Engineer: The target is a DUF4286 family protein from Chloroflexota: MAIVQRRVFYGKVGAADELVGWANEMYALIKTHNPSISYRVMSDHQSGRTDRVVAEIEVDSLADLDSMLSSLMEDEDLNAKFGEHFGKLGNLIEYAEVEQWTIH

The starting antibody Fv, numbered sequentially along each chain, is: VH: QVQLVQSGAEVKKPGASVKVSCKASGYTFKNYDINWMRQAPGQGLEWMGWILPRWKVTTYADKFQGRVTFTLDTSISTAYMELSRLRSDDTAVYYCARPTEEFFFSSPLDIWGQGTLVTVSS VL: DVVMTQSPLSLPVTLGQPASISCRSSQSYPEDYAEKALHWYLQKPGQSPQLLIYEASNRASGVPDRFSGSGSGTDFTLKISRVEAEDVGVYYCMQARANSVTFGQGTKLEIK

Predicted structure:
Amino acid sequence: MAIVQRRVFYGKVGAADELVGWANEMYALIKTHNPSISYRVMSDHQSGRTDRVVAEIEVDSLADLDSMLSSLMEDEDLNAKFGEHFGKLGNLIEYAEVEQWTIH
Amino acid sequence: QVQLVQSGAEVKKPGASVKVSCKASGYTFKNYDINWMRQAPGQGLEWMGWILPRWKVTTYADKFQGRVTFTLDTSISTAYMELSRLRSDDTAVYYCARPTEEFFFSSPLDIWGQGTLVTVSS
Amino acid sequence: DVVMTQSPLSLPVTLGQPASISCRSSQSYPEDYAEKALHWYLQKPGQSPQLLIYEASNRASGVPDRFSGSGSGTDFTLKISRVEAEDVGVYYCMQARANSVTFGQGTKLEIK
């Protein structure tokens, strides 16, 4: 069964567009080296949840996701890009949550 | 069991530096950030910053920017906090702590080290 | 920066009586995540802080049900329904943000 890891980012005031860009860049790095995954990034559509951004990645298992990330981090250049990119997140959000969902 | 064990008490003179260690066990060290706090005698808790070991991403509280450095030795699952140019008002108990969730910035801190007393006196 | 203000700072309580501690944030969250960012700690004499309540209202593992948390927005409350001798210590609220963690000043609970 497939798993969705869903991350909810509570952005700072006015951060939504930057956070969407950030999330798309982060998951595109993962997809470039793991072409079979799918991901999506969503922002609020006029529901009053301004600057809340949701990112989802679908994987076969959490173990596969962990393996993908571990493999990417063995590449020194990619690991540095992930670290630099991840370092920007703290300036964009106030808080974040992670959820794990099973697809039936 | 998940544990954080800190180095022993230190006595330092003004102008020196101190390096406190925080050894983790019972969990995947690389995936959880390590937060550092201090508590001056009779005072409240003060957050100093955090480091995420996997990418060595750091955040330092503004008050400590330029004086504090977080480092790691991942081979022994150990984090370090170094505070430089010590003054007498740096006398405090220093704590490391781990949040409940992997790969995220600060969330509730559920595992704390035992604390390390650093005394700065002439 | 966010300031977390606790009230009272000193709380003498008769054994077996209720206690209430207030925590106020200087900044309102515009979203419903304010509760998720707010946590309570107890530091018993001579010990490290321990997590008591997380996300405003959830008891941490092993915390007795006489402890409860509530609140929203900028105003949060920790209640102890019946104070026991083991409850002595300093209580801290904490707001966790991505790049900033802020503790309240602490409330010292004592048995009178």

Analyst: All structures and binding effects here come from computational prediction, not from laboratory measurement.

Engineer: What is the expected affinity change for heavy R54F?

Analyst: None to speak of, so the starting design remains the current lead. In CDR-H2, arginine rests against target M73. Phenylalanine keeps that contact, reaches target L69 and makes a backbone hydrogen bond to target N79. However, neighbouring heavy W55 loses its M73 contact and N79 bond, so gains and losses may cancel.

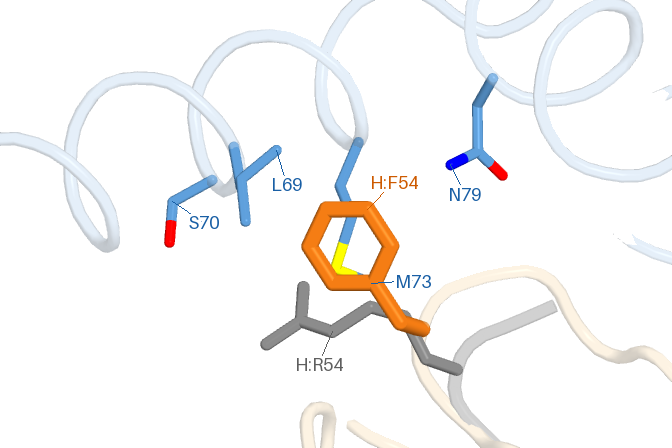
Heavy R54F, with the old side chain in gray, the new one in orange, and target L69, S70, M73 and N79 in blue. Only one of the repeated predictions is pictured each time, with dashes for its possible hydrogen bonds; a bond that most other predictions lack is treated as absent in the text.

Engineer: Quick sanity check on heavy E101W: predicted gain, loss, or wash?

Analyst: A wash, and it is not kept. Neither glutamate nor tryptophan at this CDR-H3 position holds a steady contact with the target. New contacts elsewhere, including a salt bridge from heavy R54 to target D66, bring no net benefit.

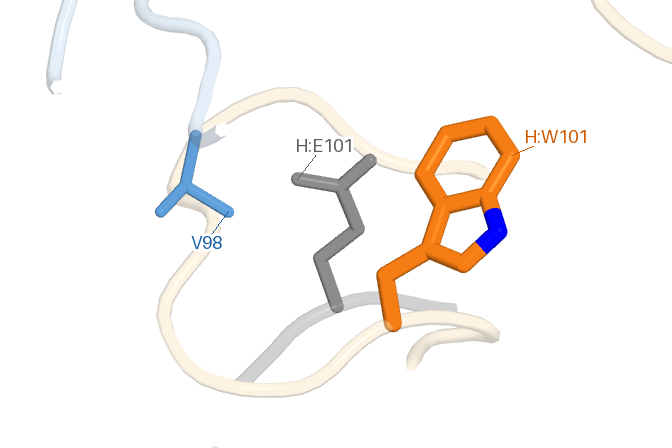
Heavy E101W, shown with target V98.

Engineer: Would heavy F105E strengthen the binder's modelled grip?

Analyst: No, predicted binding stays roughly where it is, so phenylalanine remains. Its ring, in CDR-H3, lies on a largely nonpolar patch of target F86, L89, G90 and I93. Glutamate sits against target E97 instead. Giving up the patch costs little, which suggests this ring is dispensable.

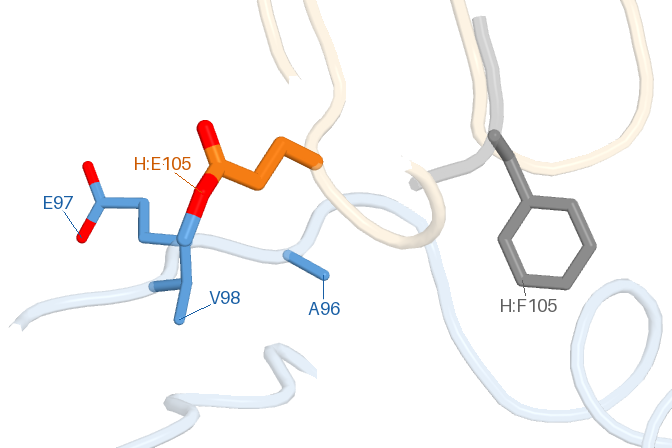
Heavy F105E with target A96, E97 and V98, the old binder overlaid on the new pose.

Engineer: How is affinity expected to change with heavy V57L?

Analyst: It increases in the prediction, and this becomes the current lead. Both side chains contact helical target residues F86 and G87 from CDR-H2, and heavy F103 now meets F86 too. Glycine leaves the helix surface open, and the longer leucine plausibly fills that space more snugly.

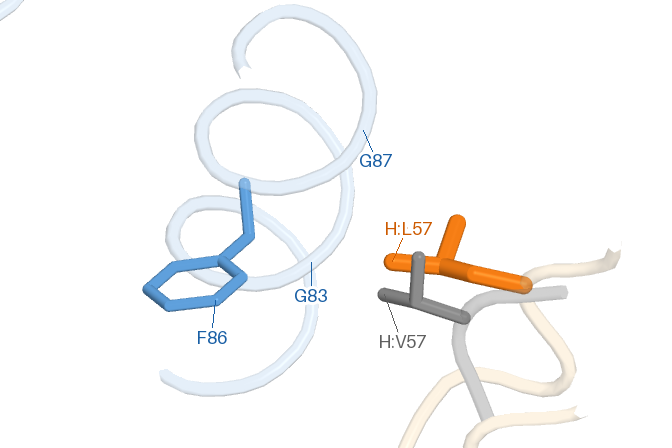
Heavy V57L beside target G83, F86 and G87.

Engineer: Is heavy W55Q a computed gain, loss, or wash?

Analyst: A large loss, so tryptophan stays. This CDR-H2 residue covers target M73, F82, G83 and F86 and hydrogen bonds to target N79. With glutamine, the binder cannot be placed reliably, so there are no new contacts to interpret. A flexible polar side chain probably cannot replace a broad ring on this hydrophobic surface.

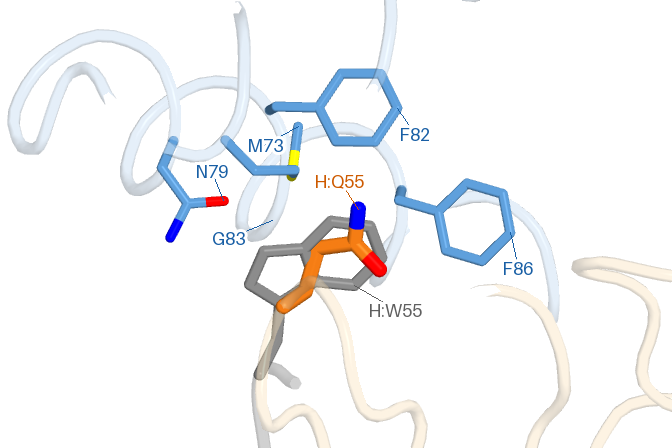
Heavy W55Q with target M73, N79, F82, G83 and F86.

Engineer: Would light R97L tighten the hold on the target?

Analyst: Yes, predicted binding strengthens, and the edit joins the current lead. Arginine in CDR-L3 forms a salt bridge with target E94, whereas leucine only grazes target E94 and Y95. The contacts do not explain the gain, though a salt bridge does not always repay the cost of immobilising arginine and stripping away its water.

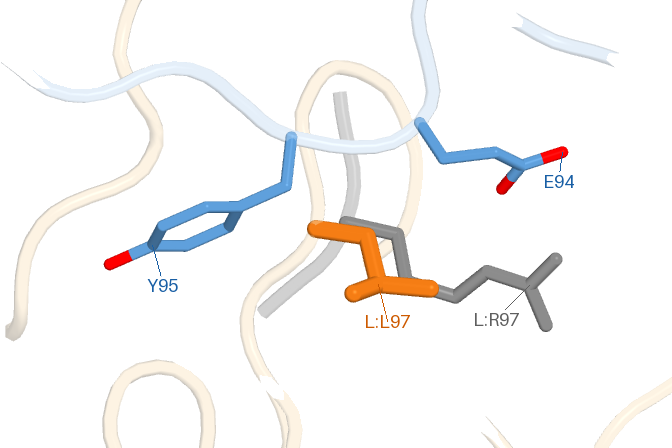
Light R97L near target E94 and Y95.

Engineer: What affinity change is predicted for light Y33N?

Analyst: A decrease, so it is set aside. The CDR-L1 tyrosine lies against target Y10 and Y95. Asparagine keeps Y10 and adds a hydrogen bond to target E97, but loses Y95. A ring spanning both target tyrosines appears to be worth more than the new polar contact.

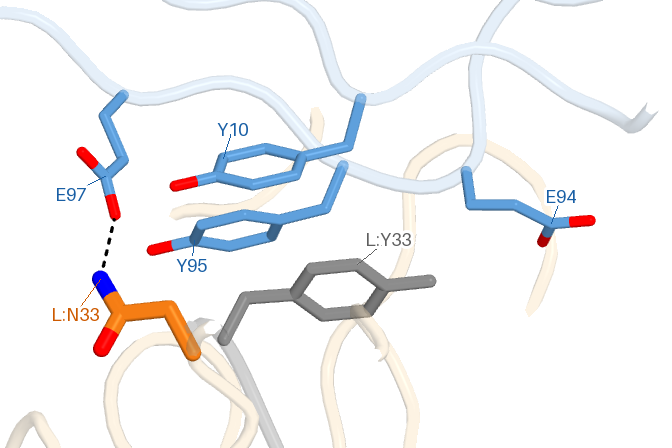
Light Y33N with target Y10, E94, Y95 and E97.

Engineer: Quick check on light D32Q: gain, loss, or wash?

Analyst: A predicted wash, and aspartate stays. From CDR-L1 it touches target Y10 and forms a salt bridge with target R52. Glutamine gives up that bridge and rests against target Y10 and R49, so the negative charge seems optional.

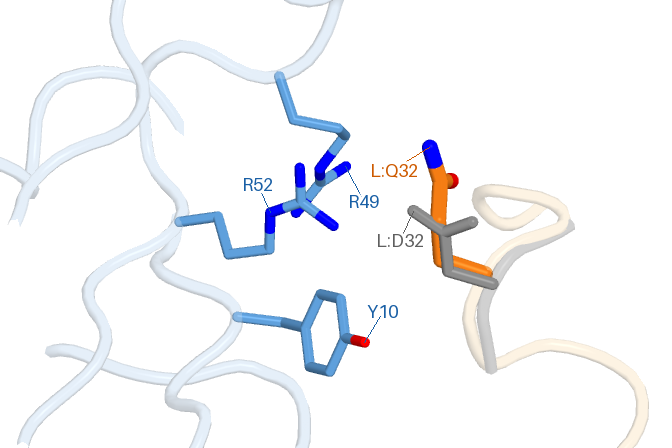
Light D32Q alongside target Y10, R49 and R52.

Engineer: Would light K36V strengthen the grip?

Analyst: No, it weakens the modelled grip and is dropped. This CDR-L1 lysine runs along target Y95 and pairs its charge with target E97. Valine still contacts Y95, with a backbone hydrogen bond, but is short and uncharged. Losing the E97 interaction is the likely cost.

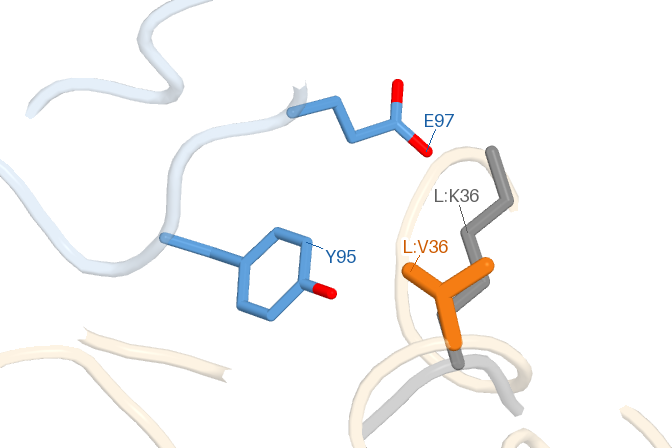
Light K36V with target Y95 and E97.

Engineer: What is the expected effect of heavy L57W on affinity?

Analyst: A decrease, so leucine is retained. Tryptophan trades leucine's footprint on target F86 and G87 for target F82, G83 and F86. Meanwhile heavy W55 loses F82, G83 and a hydrogen bond to target N79. The added ring seems to compete with heavy W55 for the same surface.

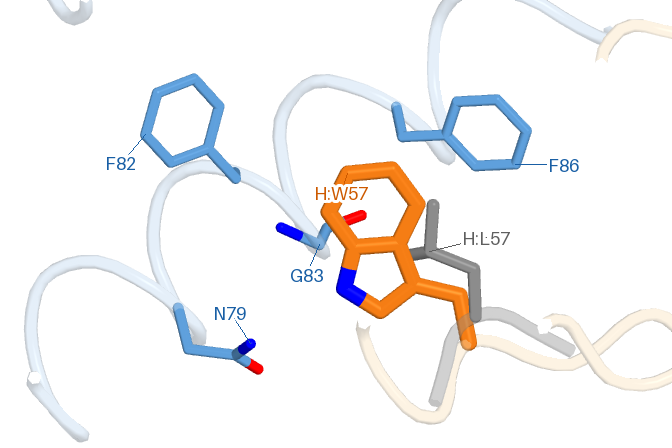
Heavy L57W with target N79, F82, G83 and F86, the old binder overlaid on the new pose.

Engineer: And heavy F105Q: gain, loss, or wash?

Analyst: A predicted gain, and it is carried forward. In the current lead, phenylalanine has shifted to target R7, F9 and A96. Glutamine instead contacts target V98, and adjacent heavy S106 gains a backbone-to-backbone hydrogen bond with target A96. The loop may settle better along this strand. Glutamate's lack of benefit could reflect its charge beside target E97, though that trial uses a different background.

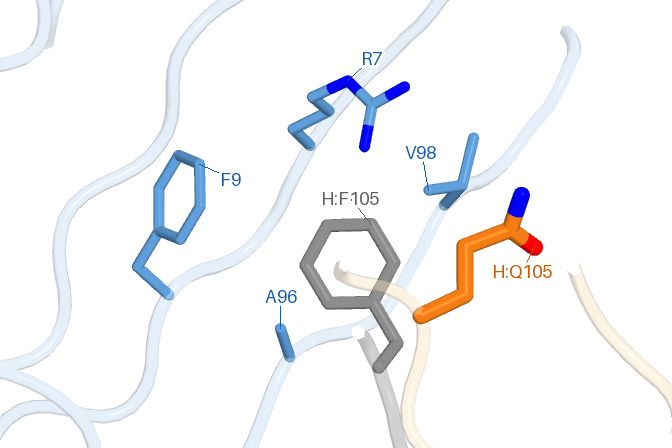
Heavy F105Q with target R7, F9, A96 and V98.

Engineer: Would light L97W make the binder hold more firmly?

Analyst: No, computed binding weakens, and leucine stays. Tryptophan presses against target E94 and Y95, which leucine merely brushes, while light D32 loses its contact with target Y10. The bulk may disturb nearby CDR-L1. Leucine outdoes both arginine and tryptophan, so more contact here need not help.

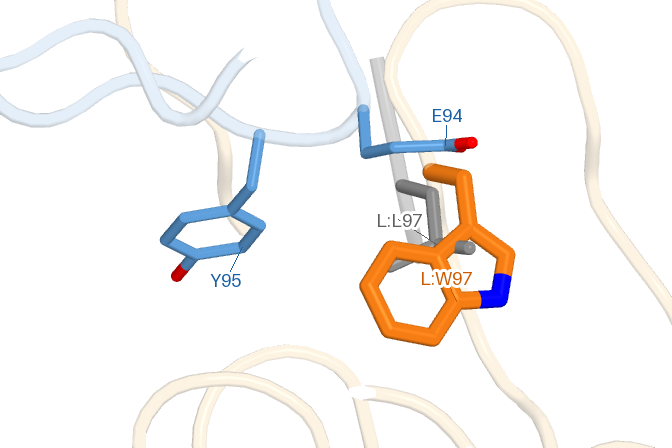
Light L97W beside target E94 and Y95.

Engineer: What affinity change is expected from heavy W55F?

Analyst: Hardly any, so the current lead stands. Phenylalanine covers the same target M73, F82, G83 and F86, and touches target N79 without tryptophan's hydrogen bonds. Set beside the glutamine result, this suggests that aromatic packing matters much more here than those bonds.

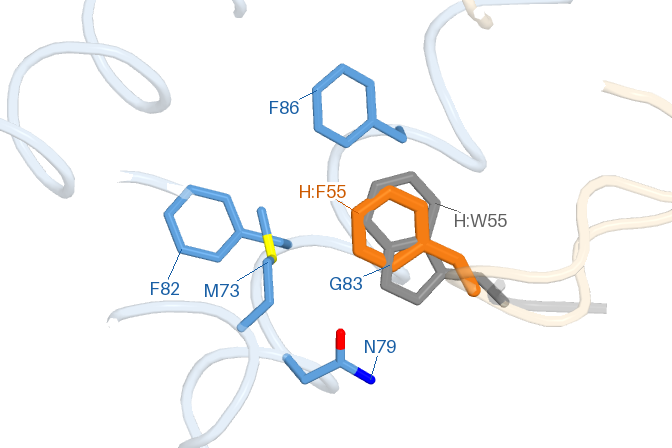
Heavy W55F with target M73, N79, F82, G83 and F86.

Engineer: Does heavy L57S come out as a gain, loss, or wash?

Analyst: A predicted loss, and it is not adopted. Serine hydrogen bonds to the backbone of target G83 but abandons leucine's contacts with target F86 and G87. Heavy W55 also loses its bonds to target N79. Across valine, leucine, tryptophan and serine, a medium-sized hydrophobic side chain seems to fit best.

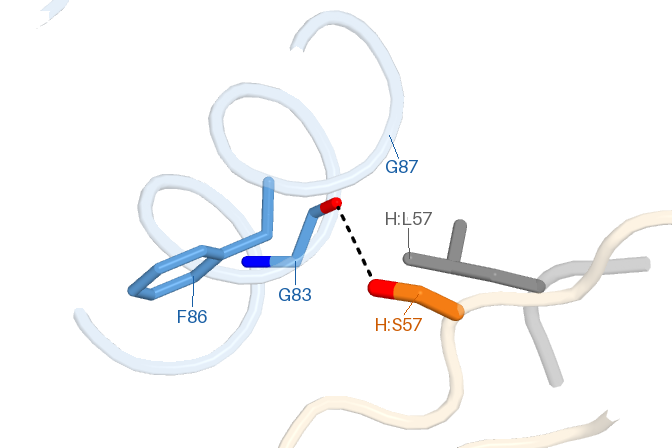
Heavy L57S near target G83, F86 and G87.

Engineer: Would heavy S106T improve the grip?

Analyst: No, modelled binding is about the same, so serine remains. Both residues, in CDR-H3, contact target Y95 and make the same hydrogen bonds to the backbone of target A96. Threonine's extra methyl group appears to be tolerated without adding anything.

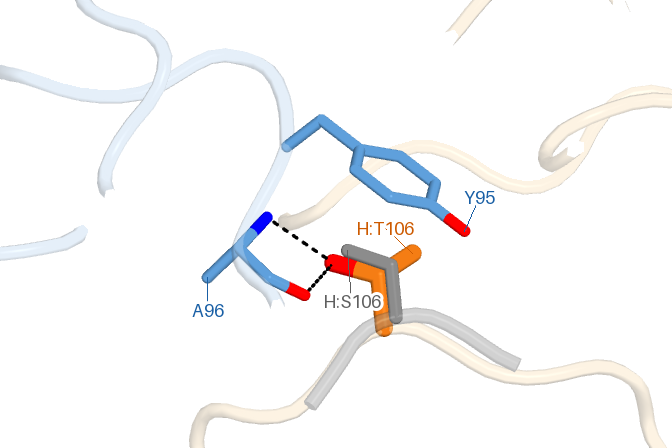
Heavy S106T with target Y95 and A96.

Engineer: Which design is best overall?

Analyst: The one carrying heavy V57L+F105Q and light R97L. It is predicted to bind far better than the start, with a confidently modelled interface. Its sequence is: VH: QVQLVQSGAEVKKPGASVKVSCKASGYTFKNYDINWMRQAPGQGLEWMGWILPRWKLTTYADKFQGRVTFTLDTSISTAYMELSRLRSDDTAVYYCARPTEEFFQSSPLDIWGQGTLVTVSS VL: DVVMTQSPLSLPVTLGQPASISCRSSQSYPEDYAEKALHWYLQKPGQSPQLLIYEASNRASGVPDRFSGSGSGTDFTLKISRVEAEDVGVYYCMQALANSVTFGQGTKLEIK

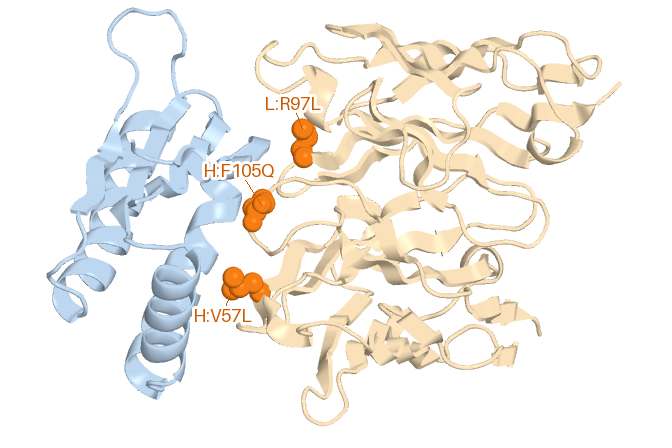
The whole final complex, with the target in pale blue, the binder in pale orange, and the side chains changed by heavy V57L+F105Q and light R97L as orange spheres.

Engineer: What does this target want from a binder?

Analyst: On the target's helical surface around M73, F82, F86 and G87, the predictions favor an aromatic ring at heavy 55 and leucine at heavy 57. Heavy F104 also covers target F86 and L89 in the final model, though no trial varies it.

Along the target's strands, they favor tyrosine at light 33 against target Y10 and Y95, and lysine at light 36 opposite target E97. Neutral, polar glutamine suits heavy 105, beside a small hydroxyl residue at heavy 106 that bonds to the backbone of target A96. Leucine is preferred at light 97 despite its slight contact.

The predictions argue against replacing the rings at heavy 55 or light 33 with polar amides, swapping light K36 for a short uncharged residue, shrinking heavy 57 to serine, or crowding heavy 57 or light 97 with tryptophan.